A glycine, the one residue with no side chain, sat partway along a helix of the target, a plasmid stabilization system protein from Pseudomonadota. A 94-residue minibinder laid its β-strands against this helix and was altered by swaps, each variant being built on the best design so far, called the baseline. However plausible they look, all the structures and binding effects described here were computed, not measured.

Target sequence: MRAIRYHDEARLELVHEVGYYTAVSAPLGERFDKAIQSAAKRAAEFPDLGSPYFHGTRRVFPKKFKFSVVYMTHEQEVFILAIAPFRRKPGYWRMRKND

Starting binder: MVSEEKVKEVVAKLVKKEVPEVEEVLDVEVRASKEPLLIEVKARTKEGEMKIALLYNRKNGALRLFTSGENDELKYRTIPLEAMKEVIEYLLKQ

Predicted structure:
């Protein structure tokens, strides 16, 4: 399994969204966080499992949440570029590929 | 009187108290100041640089500390906000 690395901005997106769901309830925040982590682990175990997406990326989906976990596969790692809600304009993370 | 310099001082003191492996706080940046209040902290540890986030949610009044674990896994917990009360009030009014 490749290592998982979050782009700094993707990590902050995760913090923001965990905060949002936790404000609804602590169990919901935990479910969201676990769903994102589980999706990231699937991408790391099976990088080709994710769907091709914009700008040469792939995405996997957390269960029961309308988000894309957008990533690229590198030799030693899966690089998570965004925790993107479905409604947000695709590709806003494209410059993050160069980090 | 609370100022930008006081914000950094209070945050650094809180982070050192709450994250024992932190040896030095290198930078404090307010990334969002409305909903939620989000503060990013860069710190030095014996193992290298660590990124820490503090999040205050107005809807539930909770202050949360986020750190990265192994494999960049997100870890977080609610922490006491007593030391941060004046700083939070200052930042929310900015």
């Amino acid at each position: 399994m490749r290592a998982i690395r979050y782009h700094d901005e993707a990590r902050l997106e995760l913090v923001h969204e965990v905060g949002y769901y936790t404000a609804v309830s602590a169990p919901l925040g935990e479910r969201f966080d676990k769903a994102i982590q589980s999706a990231a682990k699937r991408a790391a175990e099976f990088p080709d499992l994710g769907s091709p997406y914009f700008h040469g990326t792939r995405r996997v989906f957390p269960k029961k949440f309308k988000f894309s976990v957008v990533y690229m596969t590198h030799e030693q790692e899966v690089f998570i570029l965004a925790i993107a809600p479905f409604r947000r304009k695709p590709g806003y993370w494209r410059m993050r590929k160069n980090d | 009187m609370v100022s930008e310099e006081k914000v950094k001082e209070v945050v650094a003191k809180l982070v050192k108290k709450e994250v024992p492996e932190v040896e030095e706080v290198l930078d404090v940046e307010v990334r969002a100041s409305k909903e939620p209040l989000l503060i990013e902290v860069k710190a030095r540890t014996k193992e290298g640089e660590m990124k820490i986030a503090l999040l205050y949610n107005r809807k539930n009044g909770a202050l949360r500390l986020f750190t990265s674990g192994e494999n960049d896994e997100l870890k977080y917990r609610t922490i006491p906000l007593e030391a941060m009360k004046e700083v939070i009030e200052y930042l929310l009014k900015q």

At one end of the helix, binder residues R31, E40 and K51 formed salt bridges with target E9, R11 and D8, respectively. In the middle, binder A53, L55, F66 and L74 gathered around target V15. Farther along, past the glycine, G19, binder R64 and N57 met target T22 and A23.

Under E40V, a swap on the binder's second strand, predicted binding to the target was better. The glutamate had paired with target R11 and rested against L12. Valine gave up the salt bridge but kept the leucine contact. A nonpolar, β-branched side chain suits both a strand and a leucine neighbour, which may have outweighed the lost charge pair. E40V entered the baseline.

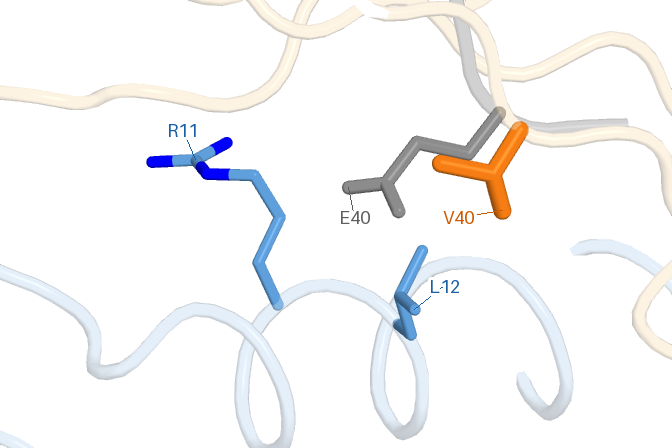
E40V beside target R11 and L12, with the old side chain gray, the new one orange and target residues blue. Here and below, any dashes link polar atoms that lie close in one sampled model; only those that persist from model to model count as bonds in the text.

The variant combining R31K, K51M and R64V was predicted to bind about the same as the baseline. Lysine at 31 preserved the salt bridge to target E9. Methionine at 51 exchanged a salt bridge with target D8 for packing against D8, R11 and L12, while valine at 64 no longer reached target T22. Gains and losses may have cancelled, and none of the swaps was kept.

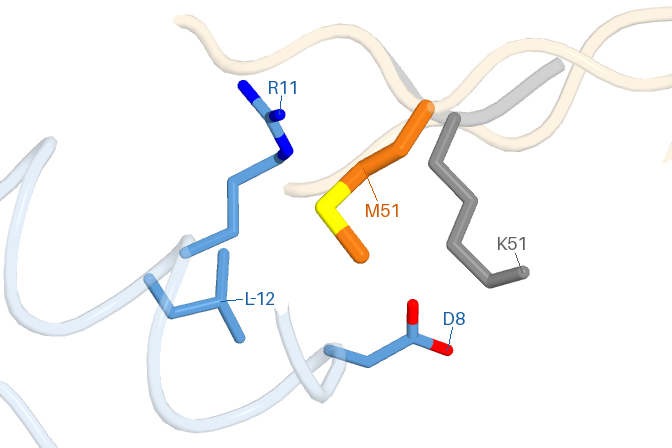
K51M with target D8, R11 and L12.

G61K yielded a binder expected to grip the target about as firmly as the baseline. Neither glycine nor lysine made a lasting target contact from this fourth-strand position, so the added charge apparently had no partner. Glycine stayed.

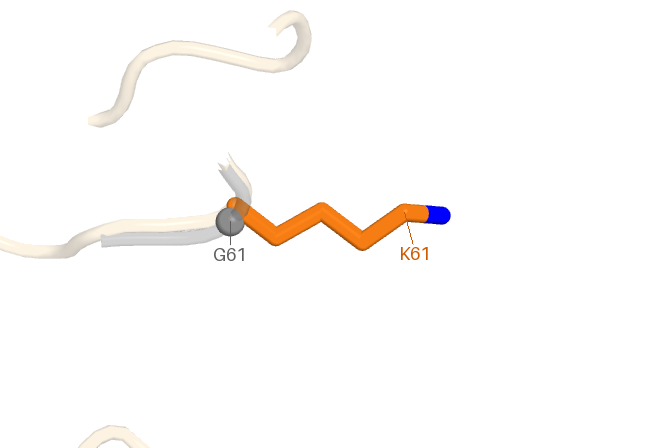
G61K, with no target residue near enough to be drawn.

Carrying N57Q, E73G and Y76W, the binder was predicted to bind far better than the baseline. On the third strand, residue 57 left target A23 for G19 and hydrogen-bonded to its backbone. On the fifth, residue 73 lost its contact with target Q37, but its own backbone now bonded to target R11. Tyrosine 76 had lain against target V18 and D33, whereas the broader tryptophan ring spread over V18, T22, G29 and E30. Greater burial and a better-placed backbone were both plausible causes, though no swap could be credited alone. All three were carried forward.

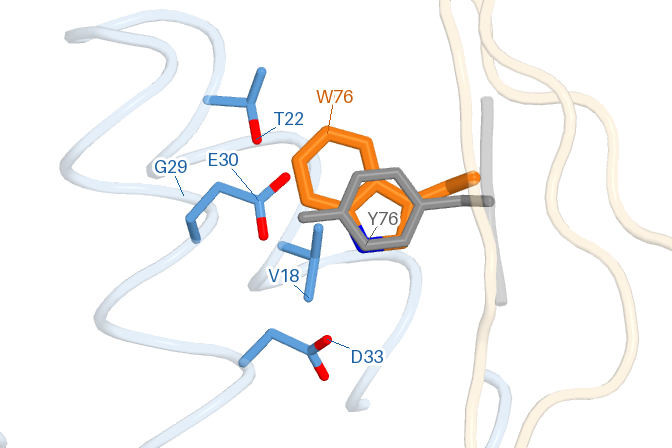
Y76W among target V18, T22, G29, E30 and D33.

In terms of computed binding, L55N with G73I and L74F was a large step backward from the new baseline. Asparagine at 55 put a polar amide against target V15, which leucine had only grazed. Residue 73 lost its backbone bond to target R11, and phenylalanine at 74 kept target R11 and V15 but lost L14. The binder's adjoining loop also let go of target I4, R5 and Y6. The blame could not be divided, and the set was discarded.

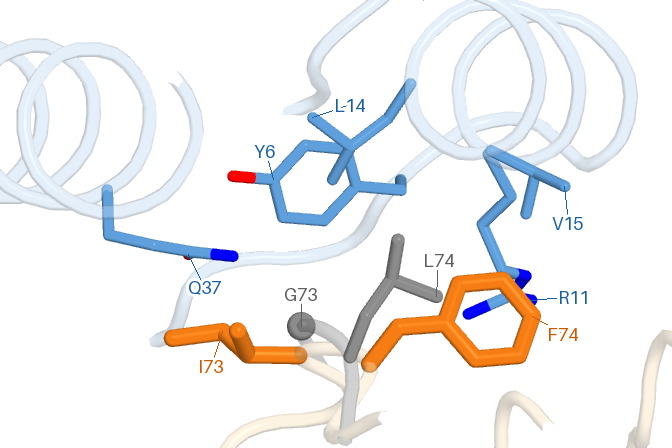
L74F and G73I with target Y6, R11, L14, V15 and Q37.

With P36E, modelled binding improved. Proline on the second strand had simply leaned on target H16; glutamate kept that contact and added a hydrogen bond, a natural pairing for a carboxylate and a histidine ring. Elsewhere, binder L74 gained target V18 and bonded through its backbone to target D33, which binder W76 now touched too, so the benefit may not have been purely local. P36E joined the baseline.

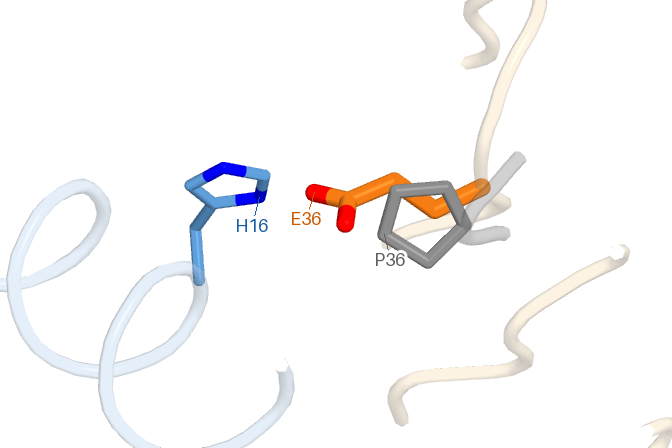
P36E next to target H16.

Set against that baseline, the L38E variant bound far more weakly in the prediction. Leucine on the second strand had nestled against target L12, while glutamate only brushed L12 and H16. Binder A53 and L74 also lost touch with target V15 and V18, respectively. A charge probably fitted poorly where two leucines had shielded each other from water. L38 was retained.

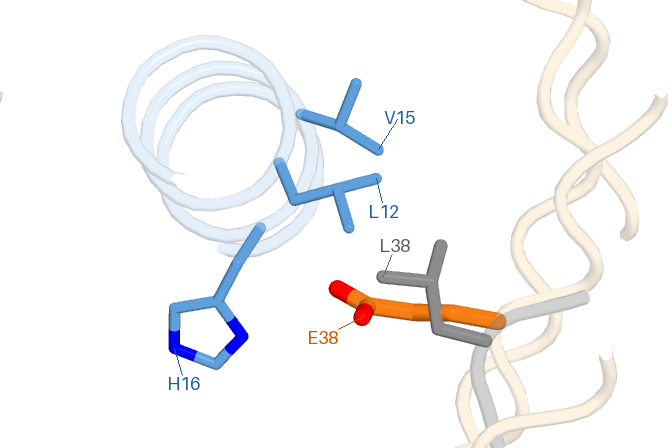
L38E with target L12, V15 and H16.

G73Q produced a binder predicted to hold the target less firmly than the baseline. Glutamine merely skimmed target Q37, and the backbone of binder residues 72 to 74 lost its hydrogen bonds to target R11 and D33, although binder D72 gained one to the backbone of target Y6. Glycine may have allowed a close approach or a backbone shape that larger residues hindered, and it remained in place.

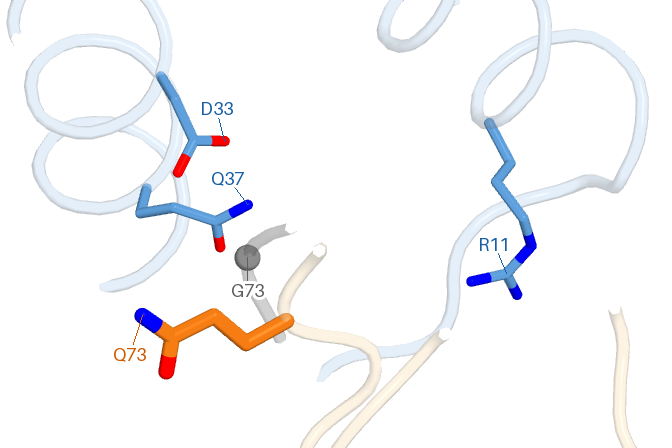
G73Q with target R11, D33 and Q37.

Bearing V40F, the binder was expected to bind much like the baseline. The ring kept valine's contact with target L12 and extended to D8. Binder K42 gained a salt bridge to target D8, but binder E29 came near the like-charged target E9. The extra bulk brought no evident net benefit, so valine stayed.

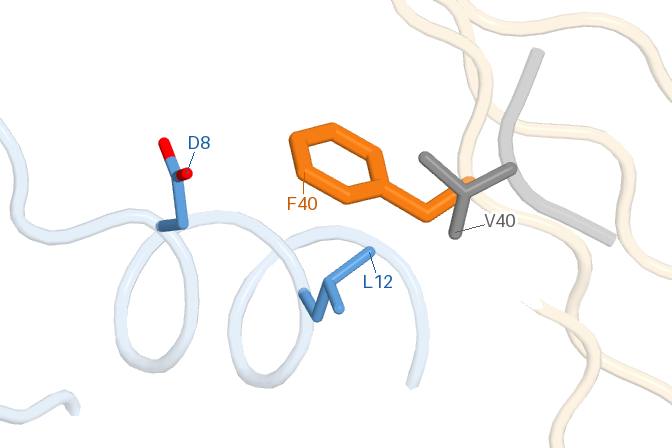
V40F beside target D8 and L12.

For predicted binding, L74R was a major setback from the baseline. Leucine had sat against target L14, V15 and V18, with its backbone bonded to D33. The arginine variant could not be placed reliably on the target, so its contacts were unknown. The likely problem was the cost of burying a long, charged side chain in a nonpolar patch. The swap was dropped.

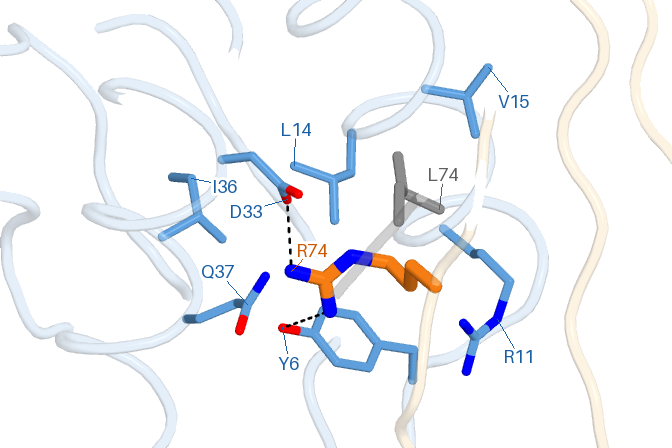
L74R amid target residues including R11, L14, V15 and D33.

Under Q57F, computed binding was essentially unaffected. The glutamine's hydrogen bond to the backbone of target G19 disappeared, and the phenyl ring lay across H16, G19 and Y20 instead. A helical glycine leaves a hollow that can accommodate a ring, but covering this one gave no clear advantage. Q57 was kept.

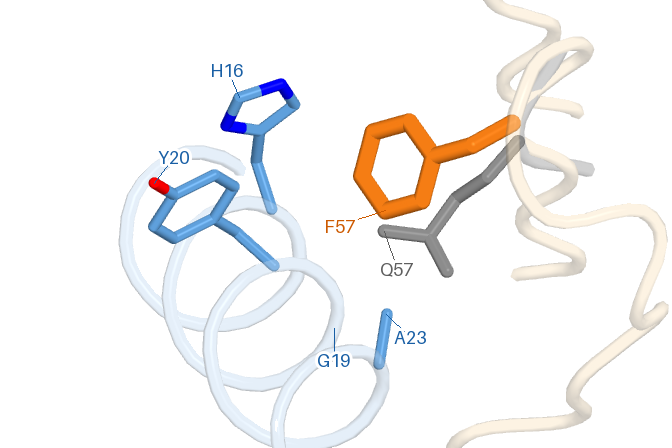
Q57F with target H16, G19, Y20 and A23.

Compared with the baseline, the E70I variant was predicted to bind far more weakly. The fourth-strand glutamate had scarcely reached target Q37, and isoleucine made no stable contact, so direct contacts did not explain the drop. However, the backbone of binder residues 72 to 74 lost its bonds to target R11 and D33, suggesting that the swap had reshaped the neighbouring loop. It was not adopted.

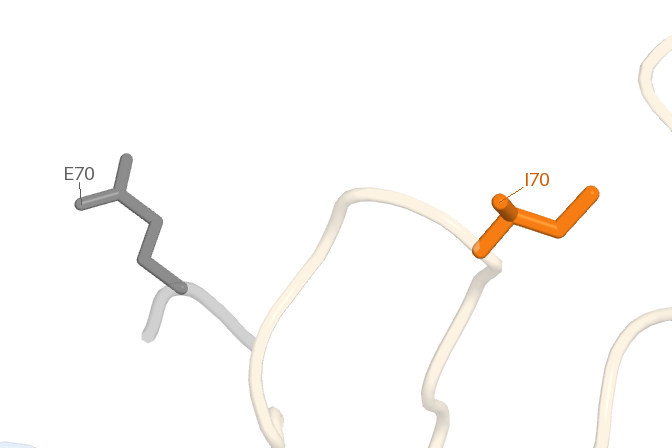
E70I, with the old binder laid onto the new pose and no target residue close enough to draw.

Q57A gave a binder whose modelled grip was about as firm as the baseline's. Alanine lost the hydrogen bond to target G19 and found no lasting contact of its own, while binder N60 picked up target A23. Together with Q57F, this implied that the glutamine's bond was dispensable in this design. The baseline was unchanged.

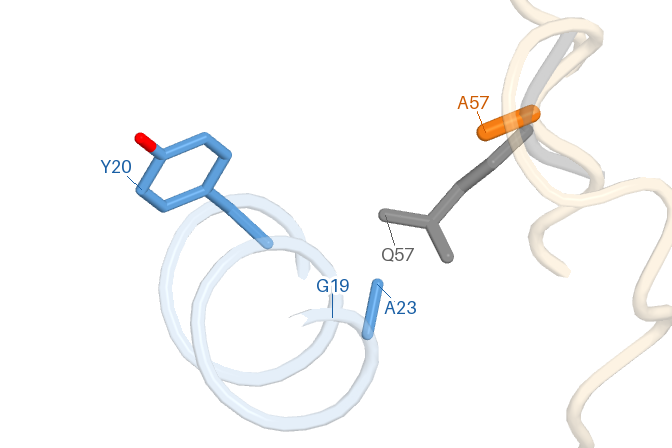
Q57A near target G19, Y20 and A23.

With D72N in its loop, the binder was predicted to bind like the baseline. Asparagine touched target I4 and bonded through its backbone to target R11, just as aspartate had. Neither interaction seemed to require a negative charge. The swap was not carried forward.

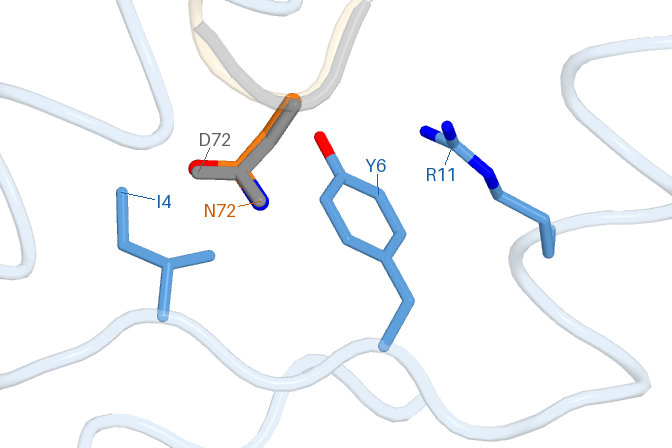
D72N with target I4, Y6 and R11.

In modelled binding, the combination of D72Y, L74D and W76F fell far behind the baseline. The original residues had engaged target I4, the patch of L14, V15 and V18, and the stretch from G29 to D33, but no trustworthy arrangement emerged for the variant. Aspartate at 74 was a natural suspect, given the result with arginine, although the smaller ring at 76 could also have mattered. All three swaps were set aside.

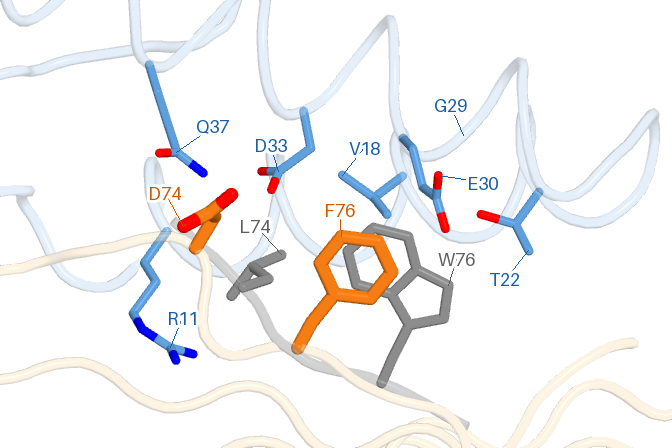
W76F and L74D with target R11, V18, T22, G29, E30, D33 and Q37.

Under V40E, E70Q and L74R together, predicted binding was far worse. Again the complex could not be modelled with confidence. The set undid the helpful valine beside target L12, altered the glutamate near target Q37 and put a charge in place of the leucine facing target V15. Since L74R alone had caused a large loss, the result said little about E70Q. The baseline stood.

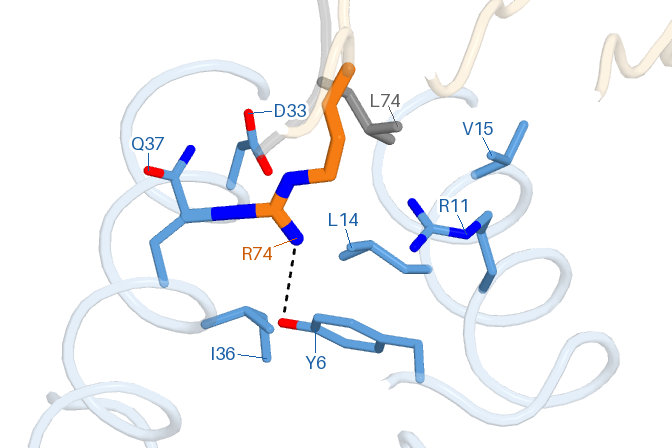
The L74R swap of this variant, with target residues including R11, L14, V15 and I36.

The D72Y variant and the baseline were computed to bind about equally. Tyrosine preserved both the contact with target I4 and the backbone bond to target R11. This tolerance pointed to L74D, W76F or both as the trouble in the earlier combination. Aspartate remained at 72.

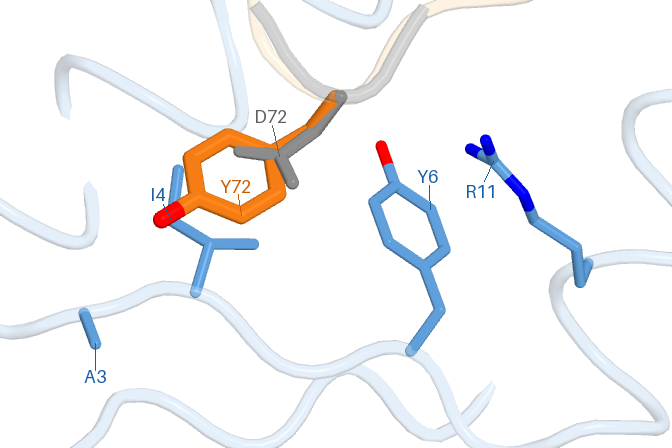
D72Y with target A3, I4, Y6 and R11.

F66W yielded a binder expected to grip the target far less firmly than the baseline. From the fourth strand, phenylalanine had covered target V15 and V18; with tryptophan, no dependable placement was found. The larger ring probably overfilled the middle of the interface, even though tryptophan had found room at 76. Phenylalanine was retained.

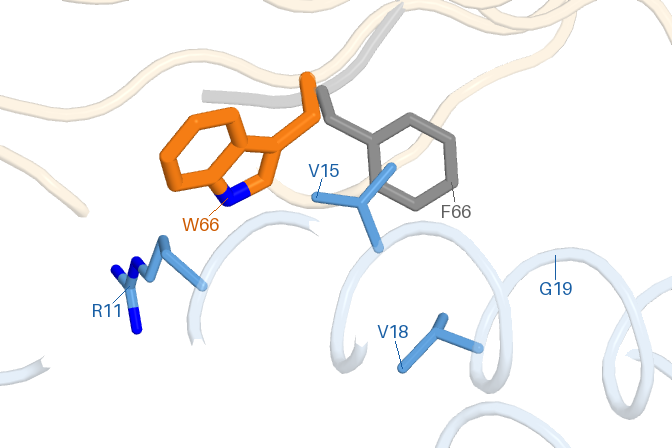
F66W laid onto the earlier design's pose, with target R11, V15, V18 and G19.

Carrying L55Y, the binder was predicted to bind worse than the baseline. The third-strand leucine had made only glancing contact with target V15 and G19. Tyrosine pressed against H16 and G19, and binder Q57 lost its hydrogen bond to the target. Because Q57A and Q57F had shed that bond without evident cost, crowding by the ring or a poorly placed hydroxyl seemed likelier explanations. Leucine stayed.

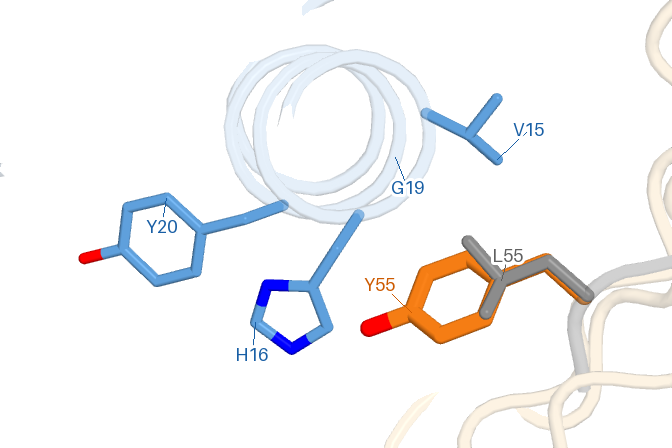
L55Y with target V15, H16, G19 and Y20.

The best design overall therefore carried P36E, E40V, N57Q, E73G and Y76W. It was predicted to bind far better than the starting binder, and its interface was modelled with confidence.

Final binder: MVSEEKVKEVVAKLVKKEVPEVEEVLDVEVRASKEELLIVVKARTKEGEMKIALLYQRKNGALRLFTSGENDGLKWRTIPLEAMKEVIEYLLKQ

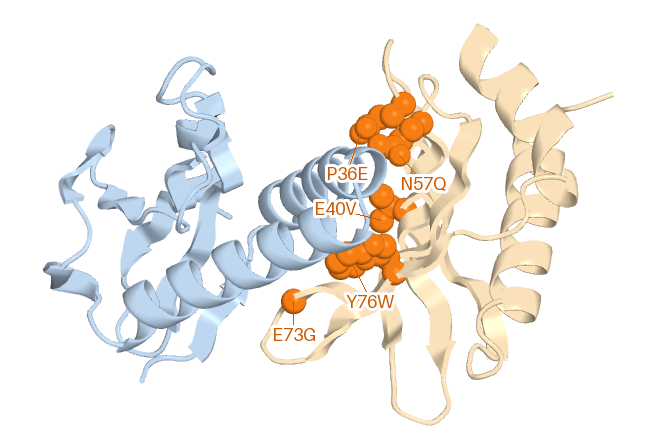
The whole final complex, with the target pale blue, the binder pale orange and the side chains that differ from the start as orange spheres.

Against this target, the predictions favoured a closely fitted nonpolar face. Binder L74 and F66, supported by A53, covered the patch formed by target L14, V15 and V18, while binder L38 and a nonpolar residue at 40, valine or phenylalanine, met target L12. Tryptophan at 76 spanned target V18, G29, E30 and D33, though its contribution was never isolated. The favoured polar features were glutamate at 36, facing target H16, and backbone hydrogen bonds from binder residues 72 to 74 to target R11 and D33, apparently helped by glycine at 73 and glutamate at 70.

Binder positions 57, 61 and 72 tolerated the single swaps tried there without gaining from them. The changes to avoid, according to the predictions, were a charge at 38 or 74, a bulkier residue such as tyrosine at 55 or tryptophan at 66, a sizeable side chain at 73, and isoleucine at 70.